# Mutations in a minibinder against a betaproteobacterial SH3 domain-containing protein

The target was an SH3 domain-containing protein from Betaproteobacteria.

Target sequence: MRLTQKTKFFFRYFFVGILCAISQSAYAEFRSVISPKTILFEAPSATTKKVYLVGEGYPLEVIVNLGDWLKVRDPYGALSWAESKNLQSKRTVIVKVDKANIYKEPESKSALIATIEKDVVIELSDPLITNGWIKVRYQQDLDGYIQTSQVWGI

Starting minibinder: EEEEELFILFDKFVKAKDPKERKELKEEVERLLREILMEIPDAEEKIKVLDNLEKKLKKKFKGPSQKKVFFIFQRVLQRQLFLYDDDDEEEEEE

Computed backbone of the complex, before any changes:
Amino acid sequence: MRLTQKTKFFFRYFFVGILCAISQSAYAEFRSVISPKTILFEAPSATTKKVYLVGEGYPLEVIVNLGDWLKVRDPYGALSWAESKNLQSKRTVIVKVDKANIYKEPESKSALIATIEKDVVIELSDPLITNGWIKVRYQQDLDGYIQTSQVWGI
Amino acid sequence: EEEEELFILFDKFVKAKDPKERKELKEEVERLLREILMEIPDAEEKIKVLDNLEKKLKKKFKGPSQKKVFFIFQRVLQRQLFLYDDDDEEEEEE
């Protein structure tokens, strides 16, 4: 069977389109755990070894997306697998320093409104980073700014 | 037993007025809770223990004390707990 000139062009452009789509998927993506006591697995199957138990809102970086299963990296750099249905797009960060300060404005000279301890999970109000600061919702719809160097999940 | 000791430590923690003593009690509570969970190898049993502890803590501590207790509980739960099975280490041999 012989392909026409038009069919050969279609195949050529079709493959280029596929490669571009694959290239565009090479970006960092963060999700957070929906429910407390969520299990992470050794491989993309619920019958494999259960390796971690994580809490509500825990931030995870998506490394590989297989649809129903996500390979994820945690704040400690460990890799494991999570069911996609157990993660949500709501963004969170976790404090990685002993004490992190939350300020009213994105500068340390502004009013200090809270001090947060290590391992506390905080929801992002806005993923936009401004000069090393990010806006978080630290309590009951109260927002403030935290230094990105003091958290993991961005 | 270890659970009873945990509740005694939580009670001391919420009542402590001295910042240094409170910090030490907080660290002791966190350590003991992690030890209790590490000794349970089965993931489903570990979850049942957590659910039971959560219910008991909600019953014992109210108001601001409950918030302080659950802050610690949530932090321990956020730290990854390694689940281990019985071994199925192959050892094969040969």

All structures and binding outcomes described here were computational predictions, and none was measured experimentally.

## 1. Binder positions 6 and 81

Valine in place of Leu6, with methionine in place of Leu81, was predicted to improve binding and became the running best. Position 6, in the first helix, made no lasting target contact with either residue. In the binder's strand, Leu81 had only grazed the target's Val51 and Tyr52, whereas methionine packed against Tyr52. Its longer, flexible side chain was the likelier source of the gain, although neither mutation was tested alone.

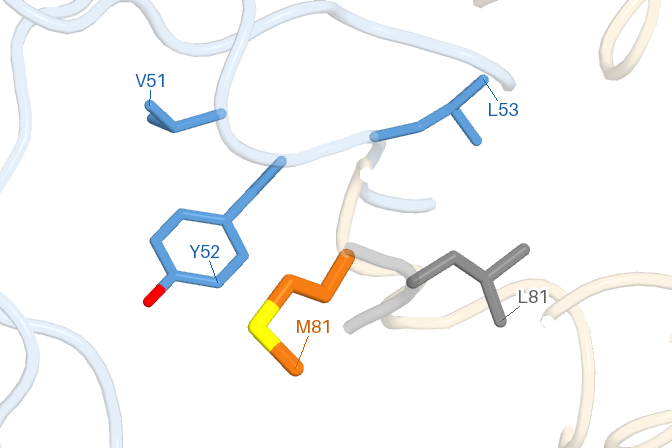
Methionine (orange) in place of Leu81 (gray), beside the target's Val51, Tyr52 and Leu53 (blue). Only one of the repeated predictions is pictured each time, with dashes for its possible hydrogen bonds; the text follows the consensus of the predictions, so the two can differ.

## 2. Binder positions 78 and 79

With serine in place of Gln78 and glutamine in place of Arg79, the design was far less likely to bind, by the model. Gln78, ending the fourth helix, had hydrogen-bonded to the target's backbone at Gly55 and Asp119 and rested on its Tyr58. Arg79, beginning the strand, had packed against the target's Tyr52, Tyr58 and Tyr76 and formed a salt bridge with Asp74. Aromatic rings beside an acid are a natural setting for arginine. The variant had no reliable bound structure.

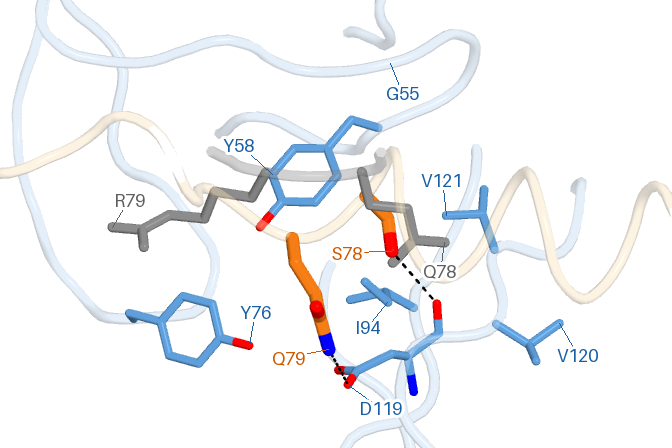
Serine in place of Gln78 and glutamine in place of Arg79, near the target's Gly55, Tyr58, Tyr76 and Asp119.

## 3. Binder positions 51 and 79

Arginine in place of Asp51 and leucine in place of Arg79 were together predicted to be very harmful. The model could not place this binder with confidence. Asp51, in the third helix, had paired with the target's Lys37, which arginine would probably repel, and leucine could offer no charge to the target's Asp74.

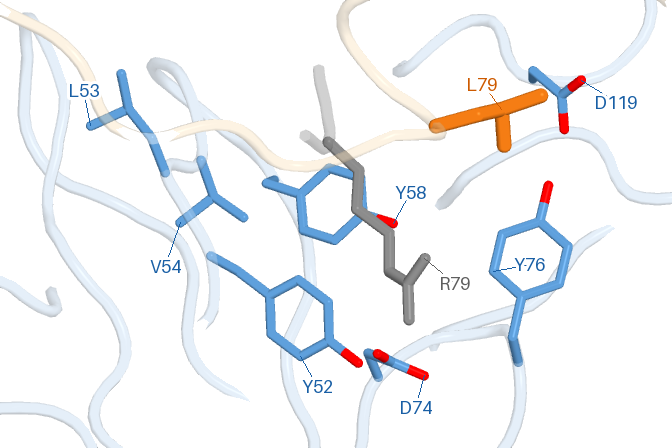
Leucine in place of Arg79, with the target's Tyr52, Tyr58, Asp74 and Tyr76.

## 4. Binder positions 26 and 54

A much weaker binder was expected from arginine in place of Lys26 and lysine in place of Glu54. No dependable complex emerged. Lys26, in the second helix, had formed a salt bridge with the target's Glu117, and Glu54, in the third, with its Lys37. Since arginine preserved the charge at 26, the reversal at 54 was the more plausible cause.

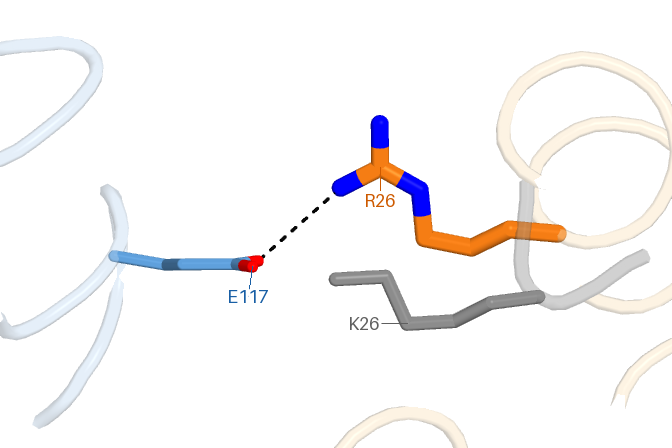
Arginine in place of Lys26, beside the target's Glu117.

## 5. Binder positions 54 and 79

Tryptophan in place of Glu54, with histidine in place of Arg79, was predicted to impair binding severely. The binder's placement was again uncertain. Tryptophan could not sustain the salt bridge to the target's Lys37, and histidine, short and mostly uncharged, was presumably a poor partner for its Asp74.

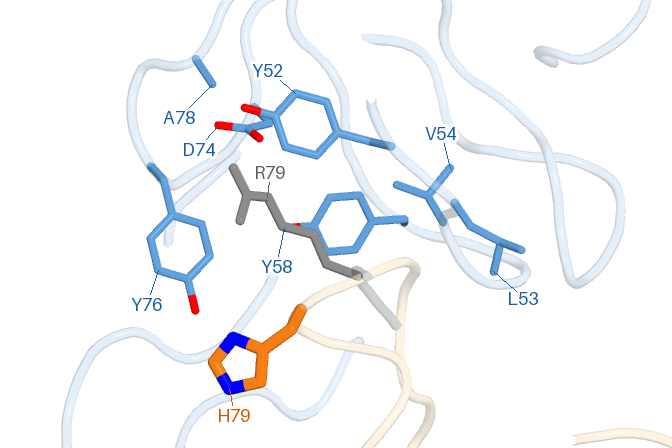
Histidine in place of Arg79, overlaid on the earlier design's pose among the target's Tyr52, Tyr58, Asp74 and Tyr76.

## 6. Binder positions 79 and 82

Glutamine in place of both Arg79 and Phe82 was predicted to be harmful. Gln79 left the target's tyrosines and Asp74 to hydrogen-bond with Asp119. Phe82, in the loop after the strand, had covered the target from Lys50 to Leu53 and bonded to the Val51 backbone, whereas Gln82 scarcely reached this stretch. The binder's Gln78 and Gln80 also lost their backbone bonds to the target's Gly55 and Leu53, suggesting that the strand pairing had loosened.

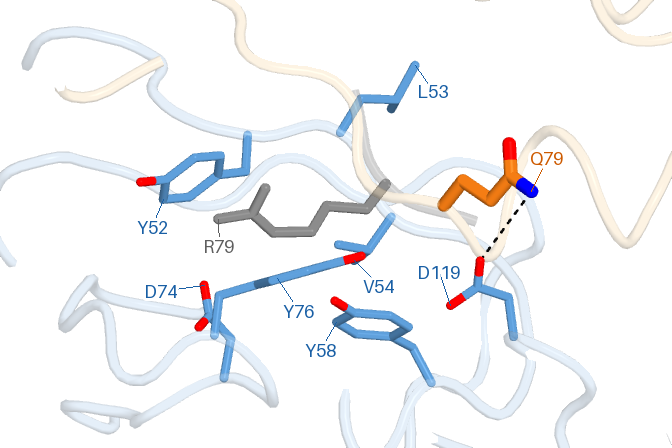
Glutamine in place of Arg79, with the target's Tyr52, Tyr58, Asp74, Tyr76 and Asp119.

## 7. Binder positions 78 and 82

The design with methionine in place of Gln78 and isoleucine in place of Phe82 was expected to be a stronger binder, and both mutations were carried forward. Met78 gave up the hydrogen bond to the target's Asp119 but kept the backbone bond to Gly55 and packed against Gly55, Tyr58 and Val121. This largely nonpolar patch may have suited a thioether better than an amide. Ile82 retained the phenylalanine's contacts except for the target's Leu53, so an aromatic ring appeared unnecessary.

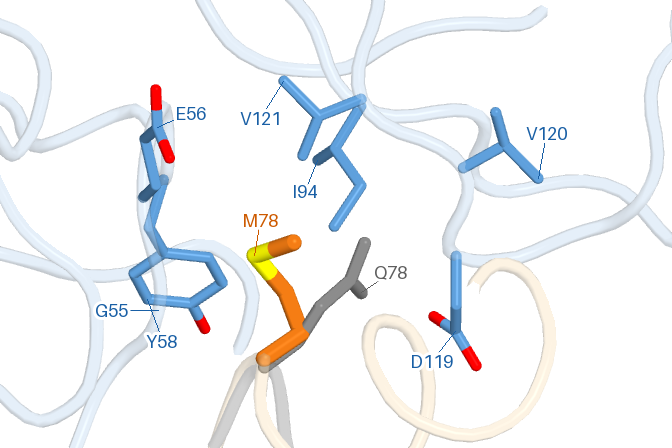
Methionine in place of Gln78, near the target's Gly55, Tyr58, Asp119 and Val121.

## 8. Binder positions 80 and 81

Lysine in place of Gln80 and leucine in place of Met81 were predicted to impair binding greatly. Lys80 entered the target's site at Tyr52, Asp74 and Tyr76, while Leu81 took over the backbone bond that Gln80 had made with the target's Leu53. The binder's Met78 lost its hold on the target's Gly55 and Tyr58, and Arg79 on Tyr52. The strand seemed to have slipped by one residue, perhaps because the new cation competed for Asp74.

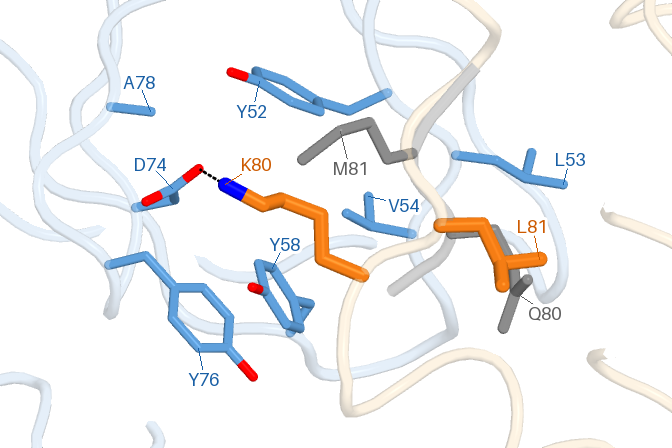
Lysine in place of Gln80 and leucine in place of Met81, with the target's Tyr52, Leu53, Asp74 and Tyr76.

## 9. Binder positions 71 and 75

By the model, methionine in place of Phe71 and tyrosine in place of Arg75 made the design less likely to bind. In the fourth helix, Phe71 had rested on the target's Val120, but methionine found no stable contact. Tyr75 lay against the target's Asp119, without the arginine's salt bridge to Glu117 or hydrogen bond to the Lys118 backbone. Either mutation could have been responsible.

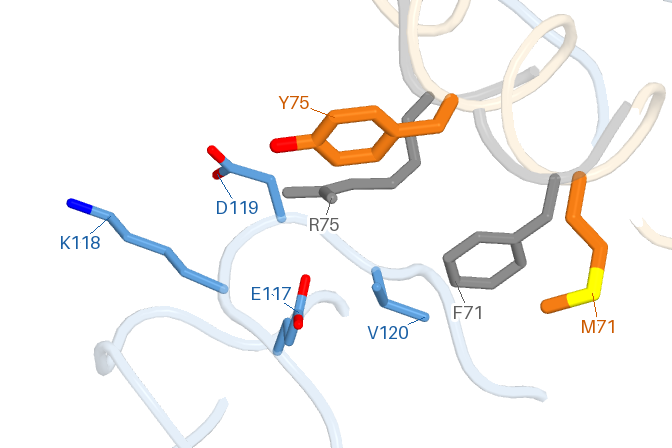
Methionine in place of Phe71 and tyrosine in place of Arg75, beside the target's Glu117, Lys118, Asp119 and Val120.

## 10. Binder positions 50 and 75

Isoleucine in place of Leu50, with valine in place of Arg75, was predicted to be helpful and gave a new running best. Ile50, in the third helix, packed against the target's Lys37 as leucine had. Val75 lay against the target's Asp119 and, like tyrosine, lacked the arginine's polar bonds. The contacts did not explain the gain. Those bonds appeared dispensable, however, which pointed to the loss of Phe71 or the bulk of tyrosine as the cost in the previous trial.

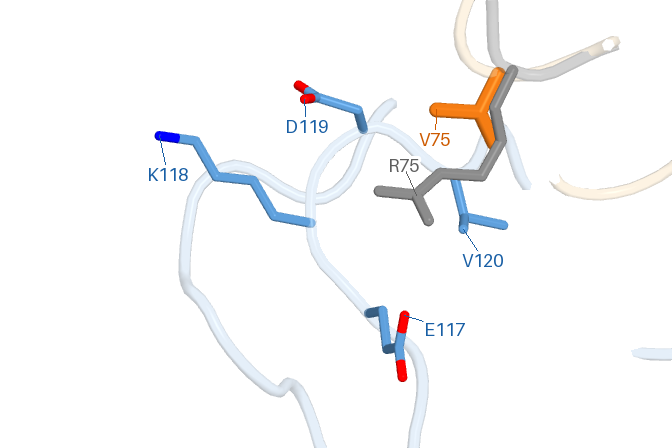
Valine in place of Arg75, near the target's Glu117, Lys118 and Asp119.

## 11. Binder positions 47 and 77

Valine in place of Ile47 and lysine in place of Leu77 were predicted to be highly harmful. The model settled on no convincing complex. Ile47, in the third helix, had packed against the target's Lys37 and Leu53, while Leu77, in the fourth, had brushed Leu53, Val54 and Gly55. Valine may have been too short, or lysine unsuited to a nonpolar surface near another positive charge.

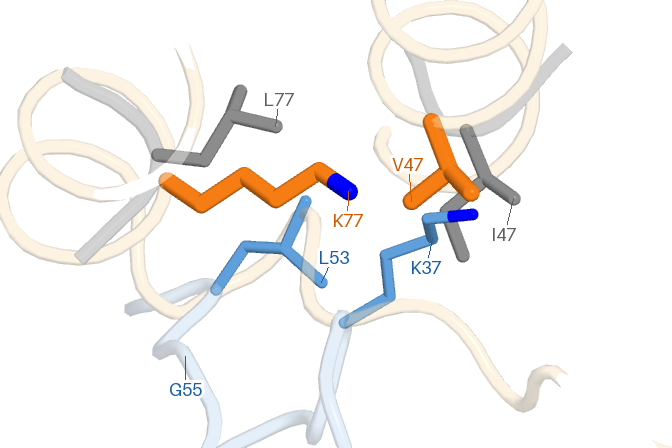
Valine in place of Ile47 and lysine in place of Leu77, overlaid on the earlier design's pose by the target's Lys37, Leu53 and Gly55.

## 12. Binder positions 43 and 54

With phenylalanine in place of Ala43 and glutamine in place of Glu54, a weaker binder was expected. Ala43, in the third helix, had touched the target's Lys50, and phenylalanine extended this to Ile39 and Leu53. However, both Gln54 and the binder's Ile50 lost contact with the target's Lys37. As in trials 4 and 5, predicted binding fell when the acid at 54 was removed, suggesting that its charge mattered.

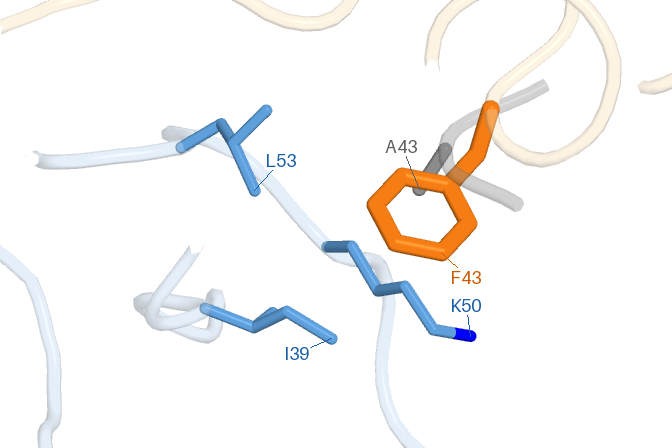
Phenylalanine in place of Ala43, with the target's Ile39, Lys50 and Leu53.

## 13. Binder positions 51 and 79

Serine in place of Asp51 and lysine in place of Arg79 left the design much less likely to bind, by the model. No trustworthy pose was found. Serine removed an acid from beside the target's Lys37. Lysine kept the charge at 79 but lacked the flat guanidinium group that can stack on tyrosines. Charge alone may have been insufficient there, although the loss of Asp51 could equally explain the result.

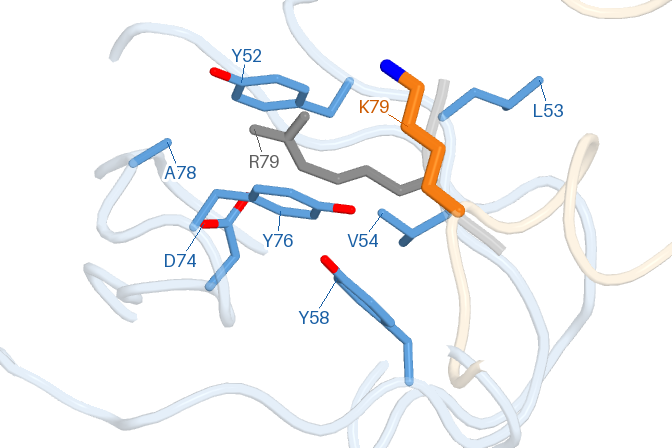
Lysine in place of Arg79, overlaid on the earlier design's pose among the target's Tyr52, Tyr58, Asp74 and Tyr76.

## 14. Binder positions 82 and 84

Arginine in place of Ile82, with leucine in place of Tyr84, was predicted to impair binding sharply. Both loop residues now only skimmed the target. Ile82's packing and backbone bond to the target's Val51 were lost, as were Tyr84's packing on Lys49 and Lys50 and its bond to the Lys50 backbone. The binder shifted, taking Arg79 off the target's Tyr52 and Tyr58 and bringing its own Glu30 near the like-charged Glu117 of the target. Arginine was plausibly unwelcome beside the target's lysines.

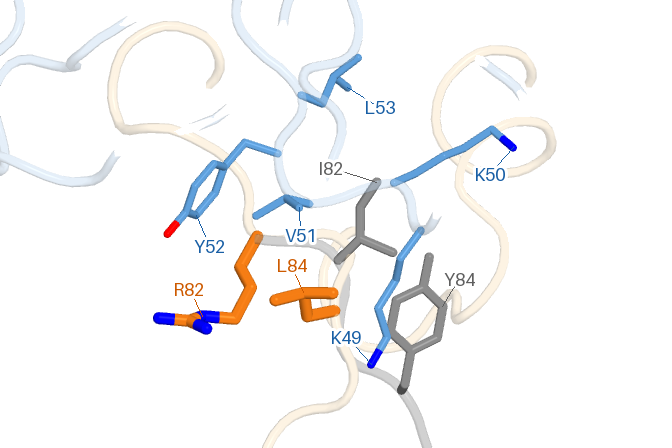
Arginine in place of Ile82 and leucine in place of Tyr84, along the target's Lys49 to Leu53.

## 15. Binder positions 82 and 84

Leucine in place of Ile82 and phenylalanine in place of Tyr84 were predicted to be harmless but no improvement, so the running best stood. Leu82 kept the isoleucine's contacts and added the target's Leu53, while Phe84 made no persistent contact. Tyr84 thus seemed expendable, and the previous loss was more probably due to arginine at 82.

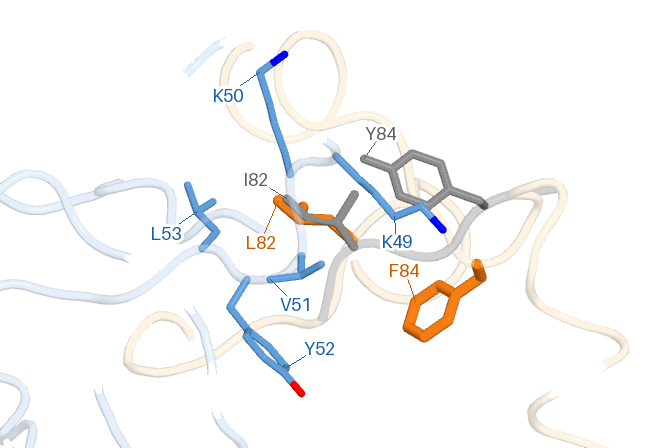
Leucine in place of Ile82 and phenylalanine in place of Tyr84, along the target's Lys49 to Leu53.

## 16. Binder positions 79 and 80

Phenylalanine in place of Arg79 and valine in place of Gln80 were expected to give a far weaker binder. The variant could not be positioned reliably. Valine could in principle have kept Gln80's backbone bond to the target's Leu53, so suspicion fell on phenylalanine, which offered a ring to the target's tyrosines but no charge to Asp74.

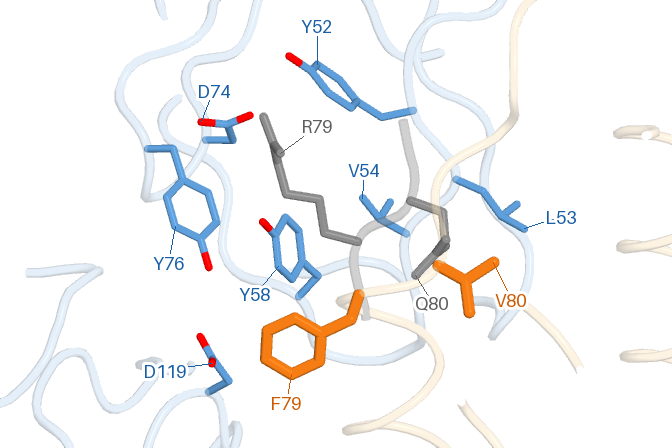
Phenylalanine in place of Arg79 and valine in place of Gln80, with the target's Tyr52, Leu53, Tyr58, Asp74 and Tyr76.

## 17. Binder positions 77 and 78

Tryptophan in place of Leu77, with glutamate in place of Met78, was predicted to impair binding. Trp77 packed against the target's Lys37, Leu53, Val54 and Gly55, well beyond leucine's light touch. Glu78 remained on the target's Tyr58 but lost Val121 and the backbone-to-backbone bond with Gly55, though it still hydrogen-bonded to that residue. The binder's Gln80 and Lys26 also lost their bonds to the target's Leu53 and Glu117. The bulky ring or the new charge may have disturbed the strand pairing.

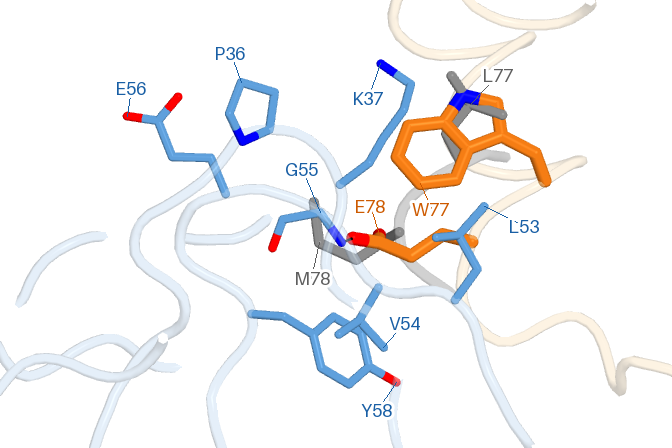
Tryptophan in place of Leu77 and glutamate in place of Met78, near the target's Lys37, Leu53, Gly55 and Tyr58.

## The final design and the target's preferences

The overall best design came from trial 10 and carried Val6, Ile50, Val75, Met78, Met81 and Ile82. It was expected to be a much stronger binder than the starting design, and its interface was modelled with confidence.

Final minibinder: EEEEEVFILFDKFVKAKDPKERKELKEEVERLLREILMEIPDAEEKIKVIDNLEKKLKKKFKGPSQKKVFFIFQVVLMRQMILYDDDDEEEEEE

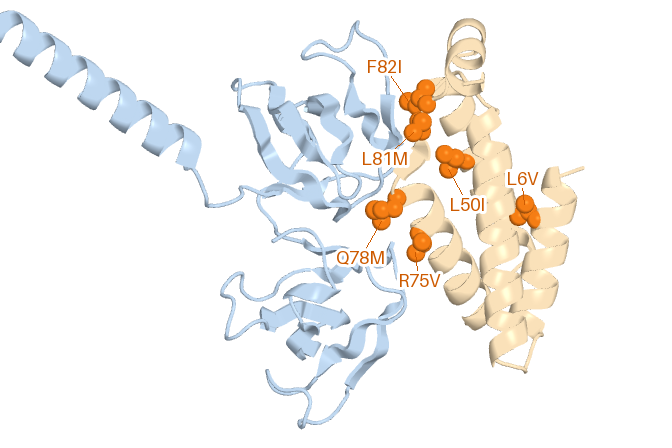
The final complex, with the target in pale blue, the binder in pale orange and side chains differing from the start as orange spheres.

The predictions favored a binder whose residues 78, 80 and 82 paired, backbone to backbone, with the target's Gly55, Leu53 and Val51. Within this segment they favored arginine at 79, against the target's tyrosines and Asp74; every variant lacking it fared worse, although it was never changed alone. Methionine suited 78 and 81, and a sizeable hydrophobic residue, such as isoleucine or leucine, suited 82.

Around the target's Lys37, the predictions favored acids at binder positions 51 and 54, supported by nonpolar packing from 47 and 50. The best design also kept Phe71 on the target's Val120 and Lys26 paired with its Glu117, while position 75 needed no charge and 84 no hydroxyl. Variants with positive charge at 51, 54, 77 or 80, or with polar or charged replacements at 78 or 82, were disfavored. Extra packing from large aromatics at 43 or 77 brought no predicted benefit when a salt bridge or backbone bond was lost alongside it.